A tryptophan on one of the target's strands lies along a surface that runs from a sheet, across several loops, to a short stretch of helix. The target is a bacterial MORN repeat variant, possibly one domain of a larger protein, and its partner is a 66-residue minibinder.

Target sequence: MKRNLTIIFFVLIYNICNSQHSERFLEFVKDLKEIGCKTDTTYYKNGNIRWIESWITYEYNSEEYSTGSGRQVQYYKNGQLANESYLDKYGNILSWKGFDRNGNKTIESVTTEIDSDAESLTELFNSTTDTKFKRYNRLYKCLRKSGNCYLHKEGERVNGKKKGVWTTYYDNGKIKKKKEY

Starting binder: KVYRVTVKRKGDEYEVSVRDAETGEPAKLPVTISGNVLKVEDPDGKKEQKFLQPDSNVPQPYRVEL

In silico complex, binder last:
């Protein structure tokens, strides 16, 4: 594949990840100065990786502020992936997945809308503001006897609370229940 | 020295937990939350680290190196 196609691909992925924010928010964070980034790896005593964490550091009013950004990973002590999340440049969750100790996915969450109610950098840093978000969640269940893992429940959360139709499934994929919140 | 700081928001209140990152044992550090800024200091106040956290609905541990 040619280099130009690779560059275009990365730009498209970056834009998709940032499209959830309002234009108001994106406009005023342009003035936030990024002064560094780093990735830290933490280990269990047995030498297995425990955390991989990525950070951005900003400068605001001659002081430094860090936030989680990009890929965040946690492992169980046995080396299995436990959590994987992706953060935007401002510490907001874009998506995350949870796994059990046997490597089965237990939860998946994707942010479909996100917006801070801050109207300026001054408000963002100096006032209590709220981030409003919508996330679509899929919860998985594994049957102990058969070992079958299936989508058990899915639905939307708005600001952490269930909203709209939540669907519960039997282990054969048929709808068991729909409930509206 | 490295700590893990977990912050959970419940309405207008915060629950803060500090642990030594190597041992996992509870630790005490000065922690201040103002606006969307988390500030963590060493016990002597000589070093600090500040974090911007606009999404407080799902707590994540902060890696704090002082």
């Amino acid at each position: 594949m040619k280099r130009n196609l690779t560059i275009i691909f990365f730009v498209l992925i970056y834009n998709i990840c940032n499209s959830q924010h309002s234009e108001r928010f994106l406009e005023f964070v342009k003035d936030l100065k990024e002064i560094g980034c780093k990735t830290d790896t933490t280990y269990y005593k047995n030498g297995n990786i425990r955390w991989i964490e990525s950070w951005i550091t900003y400068e605001y009013n001659s002081e430094e502020y860090s936030t989680g950004s990009g890929r965040q990973v946690q492992y169980y002590k046995n080396g299995q992936l436990a959590n994987e999340s992706y953060l935007d440049k401002y510490g907001n969750i874009l998506s995350w997945k949870g796994f059990d100790r046997n490597g089965n996915k237990t939860i998946e969450s994707v942010t479909t809308e996100i917006d801070s109610d801050a109207e300026s950098l001054t408000e963002l840093f100096n006032s209590t503001t709220d981030t409003k978000f919508k996330r679509y969640n899929r919860l998985y269940k594994c049957l102990r006897k058969s070992g079958n893992c299936y989508l058990h429940k899915e639905g939307e959360r708005v600001n952490g609370k269930k909203k709209g139709v939540w669907t519960t499934y039997y282990d054969n994929g048929k709808i068991k229940k729909k409930k509206e919140y | 020295k490295v700590y893990r700081v977990t912050v959970k928001r419940k309405g207008d209140e915060y629950e803060v937990s500090v642990r030594d990152a190597e041992t996992g044992e509870p630790a005490k550090l000065p922690v201040t939350i103002s606006g969307n800024v988390l500030k963590v200091e060493d016990p002597d106040g000589k070093k600090e680290q500040k974090f911007l956290q606009p999404d407080s609905n799902v707590p994540q541990p902060y890696r704090v190196e002082l």

All structures and effects described here come from computation, with none measured in an experiment. Each design makes one change to the template, the best binder so far, and is compared with it.

## Valine at 52

What happens when the binder's leucine 52 is changed to valine? The change is predicted to destabilize the complex severely. Leu52, on the fifth strand, hydrogen-bonds through its backbone to the target's Ser66 and Thr67 and rests its side chain on Leu124 and Phe125. With valine, no reliable binding arrangement emerges, perhaps because the shorter side chain cannot reach that hydrophobic pair.

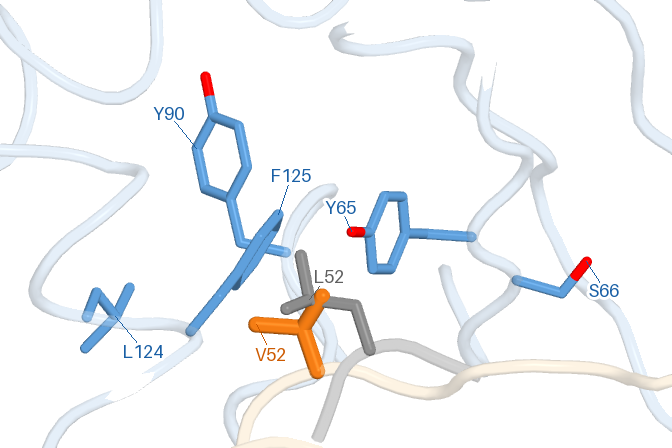
Leucine 52 to valine near Ser66, Leu124 and Phe125, with the old side chain gray, the new one orange and target residues blue. Throughout, dashed lines are the polar contacts of just the one model drawn; the description keeps to bonds found in a majority of the models.

## Tyrosine at 48

How does glutamate 48 to tyrosine fare, on the same strand? A large destabilization is predicted. The binder's Glu48 sits near the target's Glu63, so removing its charge might seem helpful, yet the variant cannot be placed with confidence. The known contacts do not explain why.

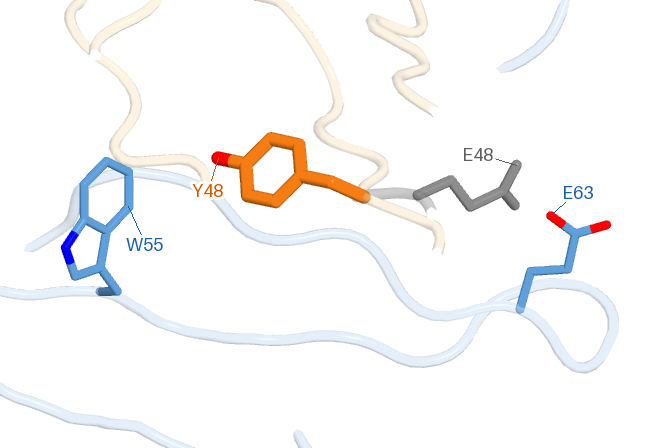
Glutamate 48 to tyrosine, overlaid on the earlier pose, beside the target's Trp55 and Glu63.

## Glutamate at 58

What does valine 58 to glutamate do in a binder loop? It is predicted to destabilize the complex greatly. Val58 lies against the target's Ile93, and the variant has no dependable pose. A carboxylate is plausibly a poor neighbour for that nonpolar side chain.

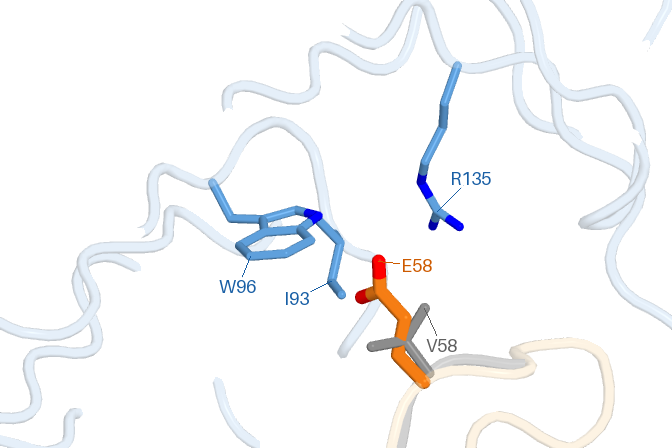
Valine 58 to glutamate, overlaid on the earlier pose, near the target's Ile93, Trp96 and Arg135.

## Arginine at 54

What comes of proline 54 to arginine in the same loop? This change is predicted to stabilize the complex, and the design becomes the template. Pro54 leans on the target's Tyr90 and makes a backbone hydrogen bond to Thr131, whereas arginine lies against Gly91. The binder's Gln60 also meets the target's Gln72, while its Tyr62 leaves the target's Trp55. A long, flexible side chain may follow this surface better, though the contacts alone do not establish that.

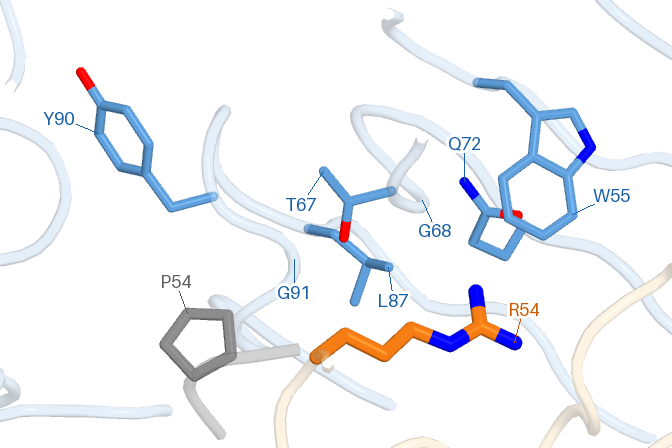
Proline 54 to arginine, with the old binder overlaid on the new pose, near the target's Gln72, Tyr90 and Gly91.

## Glutamate at 55

What is the effect of aspartate 55 to glutamate? The complex is predicted to be destabilized. In the template, the binder's Asp55 forms a salt bridge with the target's Arg135 and a backbone hydrogen bond with Gly91. Glutamate keeps the bridge and reaches Phe133 but loses the backbone bond, which suggests that the loop's fit matters as well as its charge.

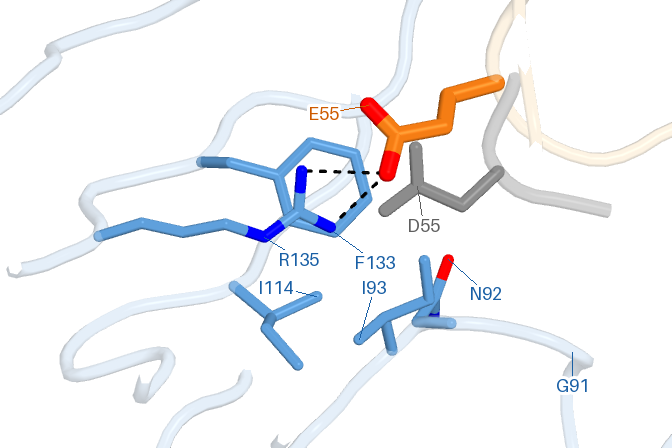
Aspartate 55 to glutamate beside the target's Gly91, Phe133 and Arg135.

## Phenylalanine at 52

How does the complex respond to leucine 52 to phenylalanine? The prediction is that it is destabilized. The backbone bonds to the target's Ser66 and Thr67 survive, but the ring settles on Thr67 and Phe125 and misses Leu124. Among other shifts, the binder's Asn36 loses its hydrogen bond to the target's Thr129. Leucine's shape appears to fit better than a larger, flat ring.

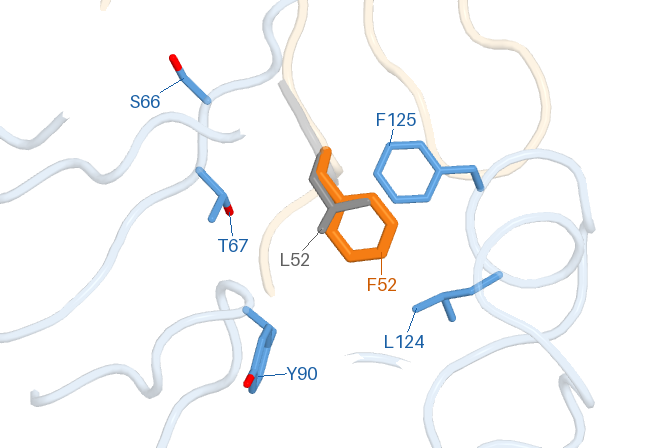
Leucine 52 to phenylalanine among the target's Thr67, Leu124 and Phe125.

## Isoleucine at 50

What follows from lysine 50 to isoleucine on the fifth strand? It is predicted to destabilize the complex sharply. The binder's Lys50 lies along the target's Glu63 and Tyr65, forms a salt bridge with Glu63 and pairs its backbone with Ser66. Isoleucine only grazes Ser66, and the binder shifts. Its Lys47 and Gln49 take up contacts with Glu63, evidently without making up for the loss.

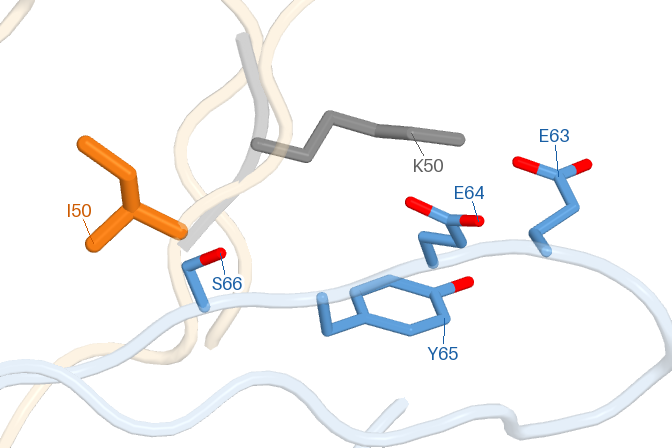
Lysine 50 to isoleucine alongside the target's Glu63, Tyr65 and Ser66.

## Histidine at 51

What about the next residue, with phenylalanine 51 to histidine? Here the computation predicts a destabilized complex. The binder's Phe51 touches the target's Trp55 and Ser66, and histidine keeps only Ser66. The neighbouring Lys50 and Leu52 also lose packing against the target's Glu63 and Leu124. The smaller, more polar ring probably covers the tryptophan less well.

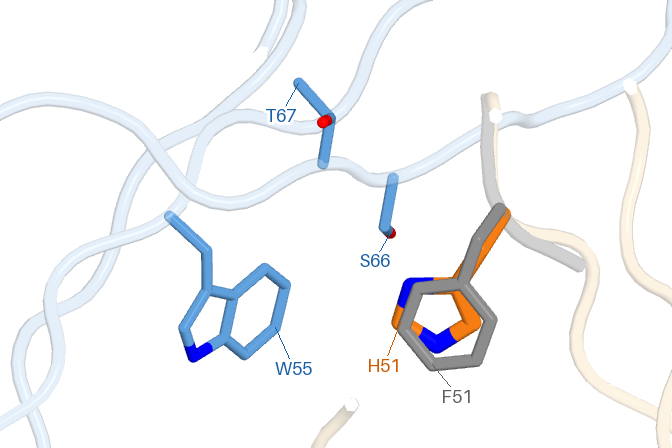
Phenylalanine 51 to histidine next to the target's Trp55, Ser66 and Thr67.

## Serine at 54

Where does arginine 54 to serine lead? It is predicted to destabilize the complex. Serine still touches the target's Gly91 and even hydrogen-bonds to its backbone. However, the binder's Gln60 leaves the target's Gln72, Lys50 stops packing on Glu63, and Tyr62 returns to Trp55. This partly resembles the proline arrangement, hinting that arginine influences how the whole binder sits.

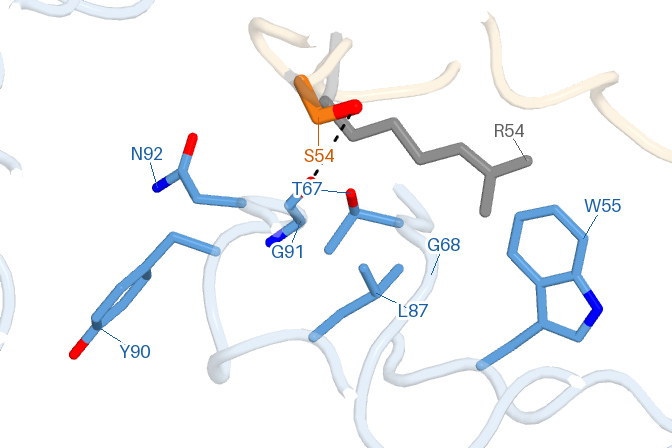
Arginine 54 to serine near the target's Tyr90, Gly91 and Asn92.

## Valine at 50

What results from lysine 50 to valine? The predicted destabilization is large. Like isoleucine, valine gives up the target's Glu63 and Tyr65, hardly meets Ser66 and displaces the binder. This time the binder's Leu52 also loses its backbone bonds and its contact with the target's Leu124. Both substitutes are short and uncharged, so lysine's reach, its charge or both seem to hold the strand in place.

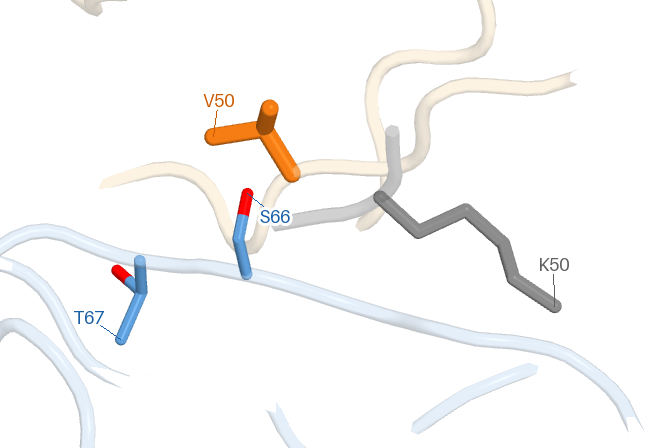
Lysine 50 to valine, with the old binder overlaid on the new pose, by the target's Ser66 and Thr67.

## Tryptophan at 36

What does asparagine 36 to tryptophan do in another binder loop? The change is predicted to destabilize the complex. Asn36 hydrogen-bonds to the target's Thr129 and to the backbones of Leu124 and Ser127. Tryptophan keeps a backbone link to Leu124 and spreads over it and Val29, Tyr90, Leu121 and Phe125. Meanwhile the binder's Lys50, Leu52 and Arg54 each lose packing. The new hydrophobic contact apparently does not repay the lost polar bonds and disturbed neighbours.

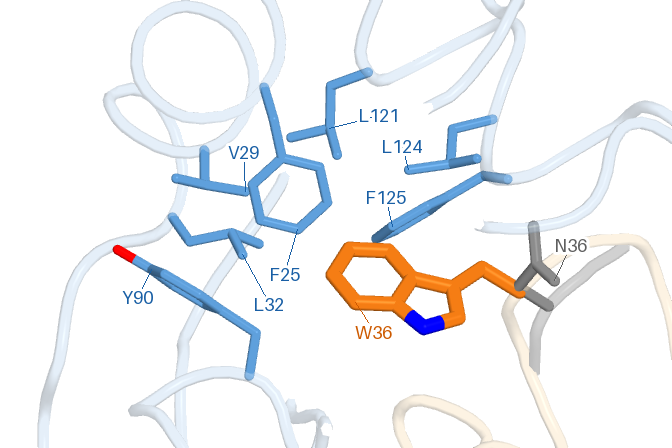
Asparagine 36 to tryptophan among the target's Val29, Tyr90, Leu121, Leu124 and Phe125.

## Serine at 52

How does leucine 52 to serine turn out? It is predicted to destabilize the complex heavily, and no trustworthy pose is found. A small polar side chain offers little to the target's Leu124 and Phe125. Together with valine and phenylalanine, this suggests that the position needs a nonpolar group of about leucine's length and shape.

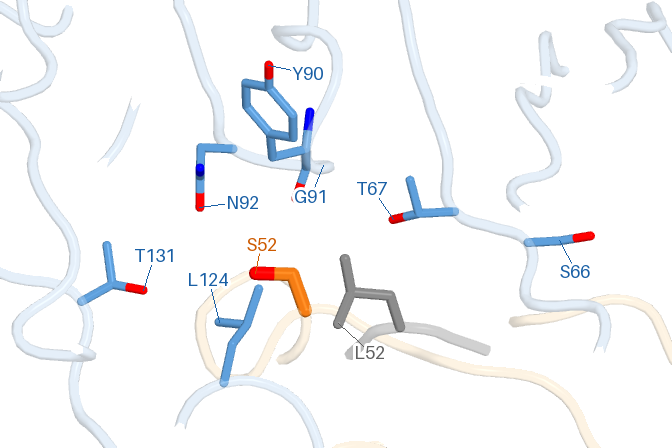
Leucine 52 to serine, overlaid on the earlier pose, near the target's Ser66, Thr67 and Leu124.

## Phenylalanine at 54

What happens with arginine 54 to phenylalanine? Strong destabilization of the complex is predicted. Arginine lies on the target's Gly91, while the variant finds no convincing placement. Size alone therefore seems not to explain arginine's advantage over proline and serine, and its flexibility or charge may count.

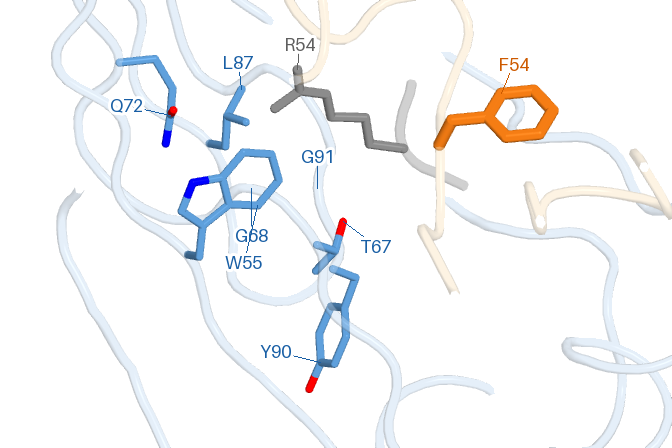
Arginine 54 to phenylalanine, overlaid on the earlier pose, near the target's Leu87, Tyr90 and Gly91.

## Serine at 55

What is the result of aspartate 55 to serine? This substitution is predicted to destabilize the complex. Serine just brushes the target's Gly91 and Asn92, losing the salt bridge to Arg135 and the backbone bond to Gly91. Glutamate loses that backbone bond too, so aspartate may be better at holding this template's loop in position.

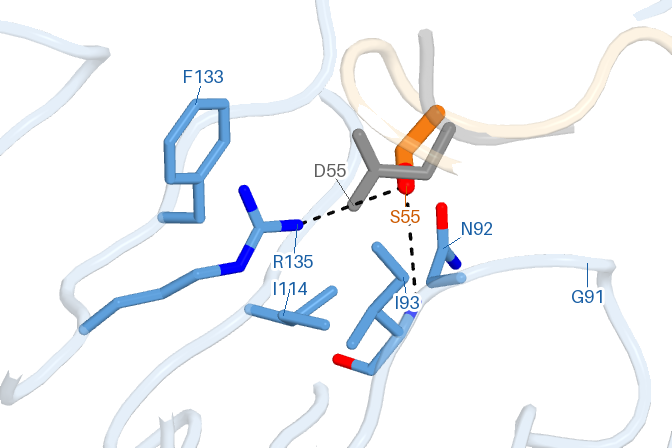
Aspartate 55 to serine beside the target's Gly91, Asn92 and Arg135.

## Methionine at 53

How does glutamine 53 to methionine affect the complex? It is predicted to stabilize it, and this design, which keeps Arg54, becomes the template. Neither side chain touches the target consistently, so the effect is presumably indirect. The binder's Arg9 gains a hydrogen bond to the backbone of the target's Thr129, Asn36 pairs its backbone with Phe125, and Arg54 reaches Asn92. In exchange, the binder's Arg4, Gln60 and Pro61 lose contacts with the target's Thr42, Gln72 and Trp51, respectively.

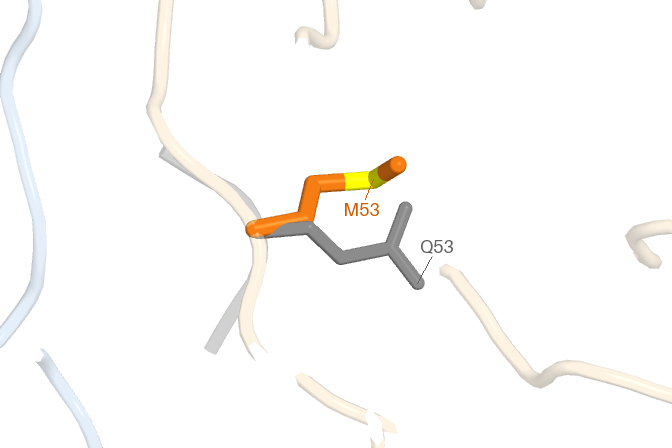
Glutamine 53 to methionine, with no target residue close enough to be drawn.

## Methionine at 24

What does glycine 24 to methionine do in a separate loop? Predicted stability is essentially unchanged, and the template stays. Glycine has no lasting contact, while methionine reaches the target's Arg50 and Trp51, and the binder's Glu22 meets the target's Lys45. These added contacts bring no evident benefit.

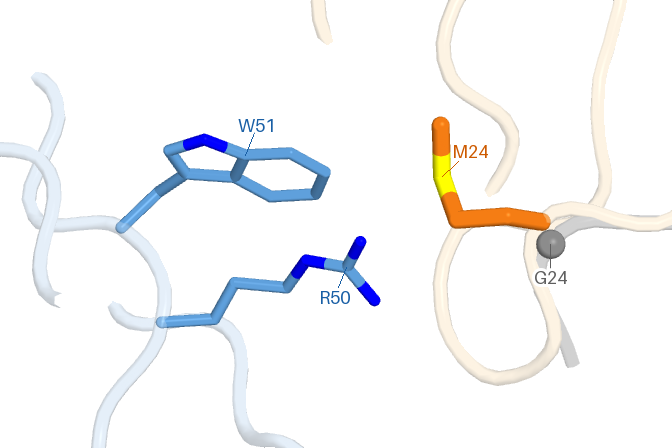
Glycine 24 to methionine next to the target's Arg50 and Trp51.

## Aspartate at 15

What comes of glutamate 15 to aspartate on the binder's second strand? The complex is predicted to be about as stable as before, so the change is not kept. Neither residue engages the target steadily, and both carry the same charge.

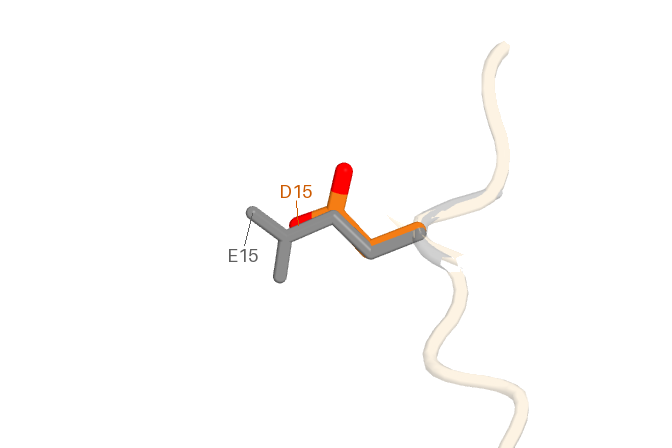
Glutamate 15 to aspartate, with no target residue near enough to be shown.

## Tyrosine at 35

How does glycine 35 to tyrosine fare? It is predicted to destabilize the complex. The binder's Gly35, in a loop, only skims the target from Phe125 to Thr128. Tyrosine rests on Asn126 and Ser127, but the binder's Arg9 and Asn36 lose their bonds to the backbones of the target's Thr129 and Phe125. Glycine may be what lets this loop approach closely.

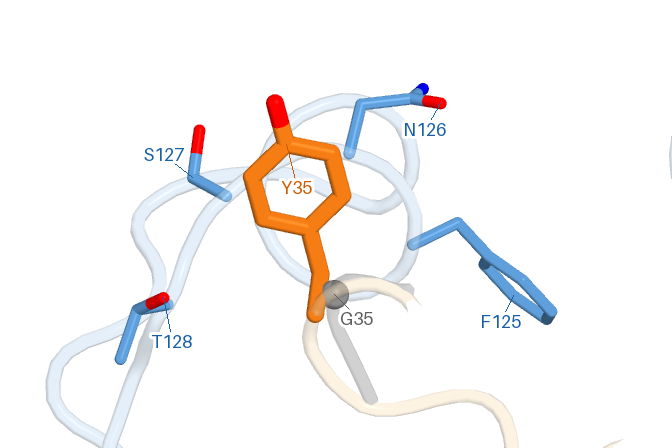
Glycine 35 to tyrosine beside the target's Phe125, Asn126, Ser127 and Thr128.

## The resulting binder

The best design overall combines proline 54 to arginine with glutamine 53 to methionine. It is predicted to form a much more stable complex than the starting binder, with a confidently modelled interface.

Final binder: KVYRVTVKRKGDEYEVSVRDAETGEPAKLPVTISGNVLKVEDPDGKKEQKFLMRDSNVPQPYRVEL

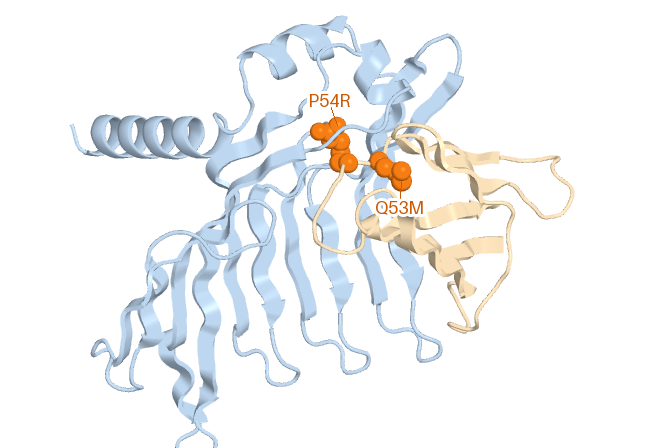
The final complex, with the target pale blue, the binder pale orange and the changed side chains as orange spheres.

## What this target asks of a binder

The predictions favor a binder strand that pairs its backbone with the target's Ser66 and Thr67. Along it, they favor a long, positive lysine at 50 for the target's Glu63 and Tyr65, phenylalanine at 51 for its Trp55, and leucine at 52 for its Leu124 and Phe125.

In the next loop, they favor methionine at 53 and arginine at 54, which ends up along the target's Tyr90, Gly91 and Asn92, hydrogen-bonded to the last. Aspartate at 55 and valine at 58 beat their tested replacements in earlier templates, though the final model no longer shows their contacts with the target's Arg135 and Ile93. Glycine at 35 and asparagine at 36 suit the target's backbone from Leu124 to Thr129. The binder's Arg4, Arg9 and Arg63 form salt bridges with the target's Glu53, Asp130 and Asp40, respectively, but their importance is untested.

The predictions argue against short hydrophobic residues at 50, smaller or aromatic residues at 52, a negative charge at 58, and large rings at 35, 36, 48 or 54. Extra contact helps little here when it disturbs the strand pairing or the loops' hydrogen bonds.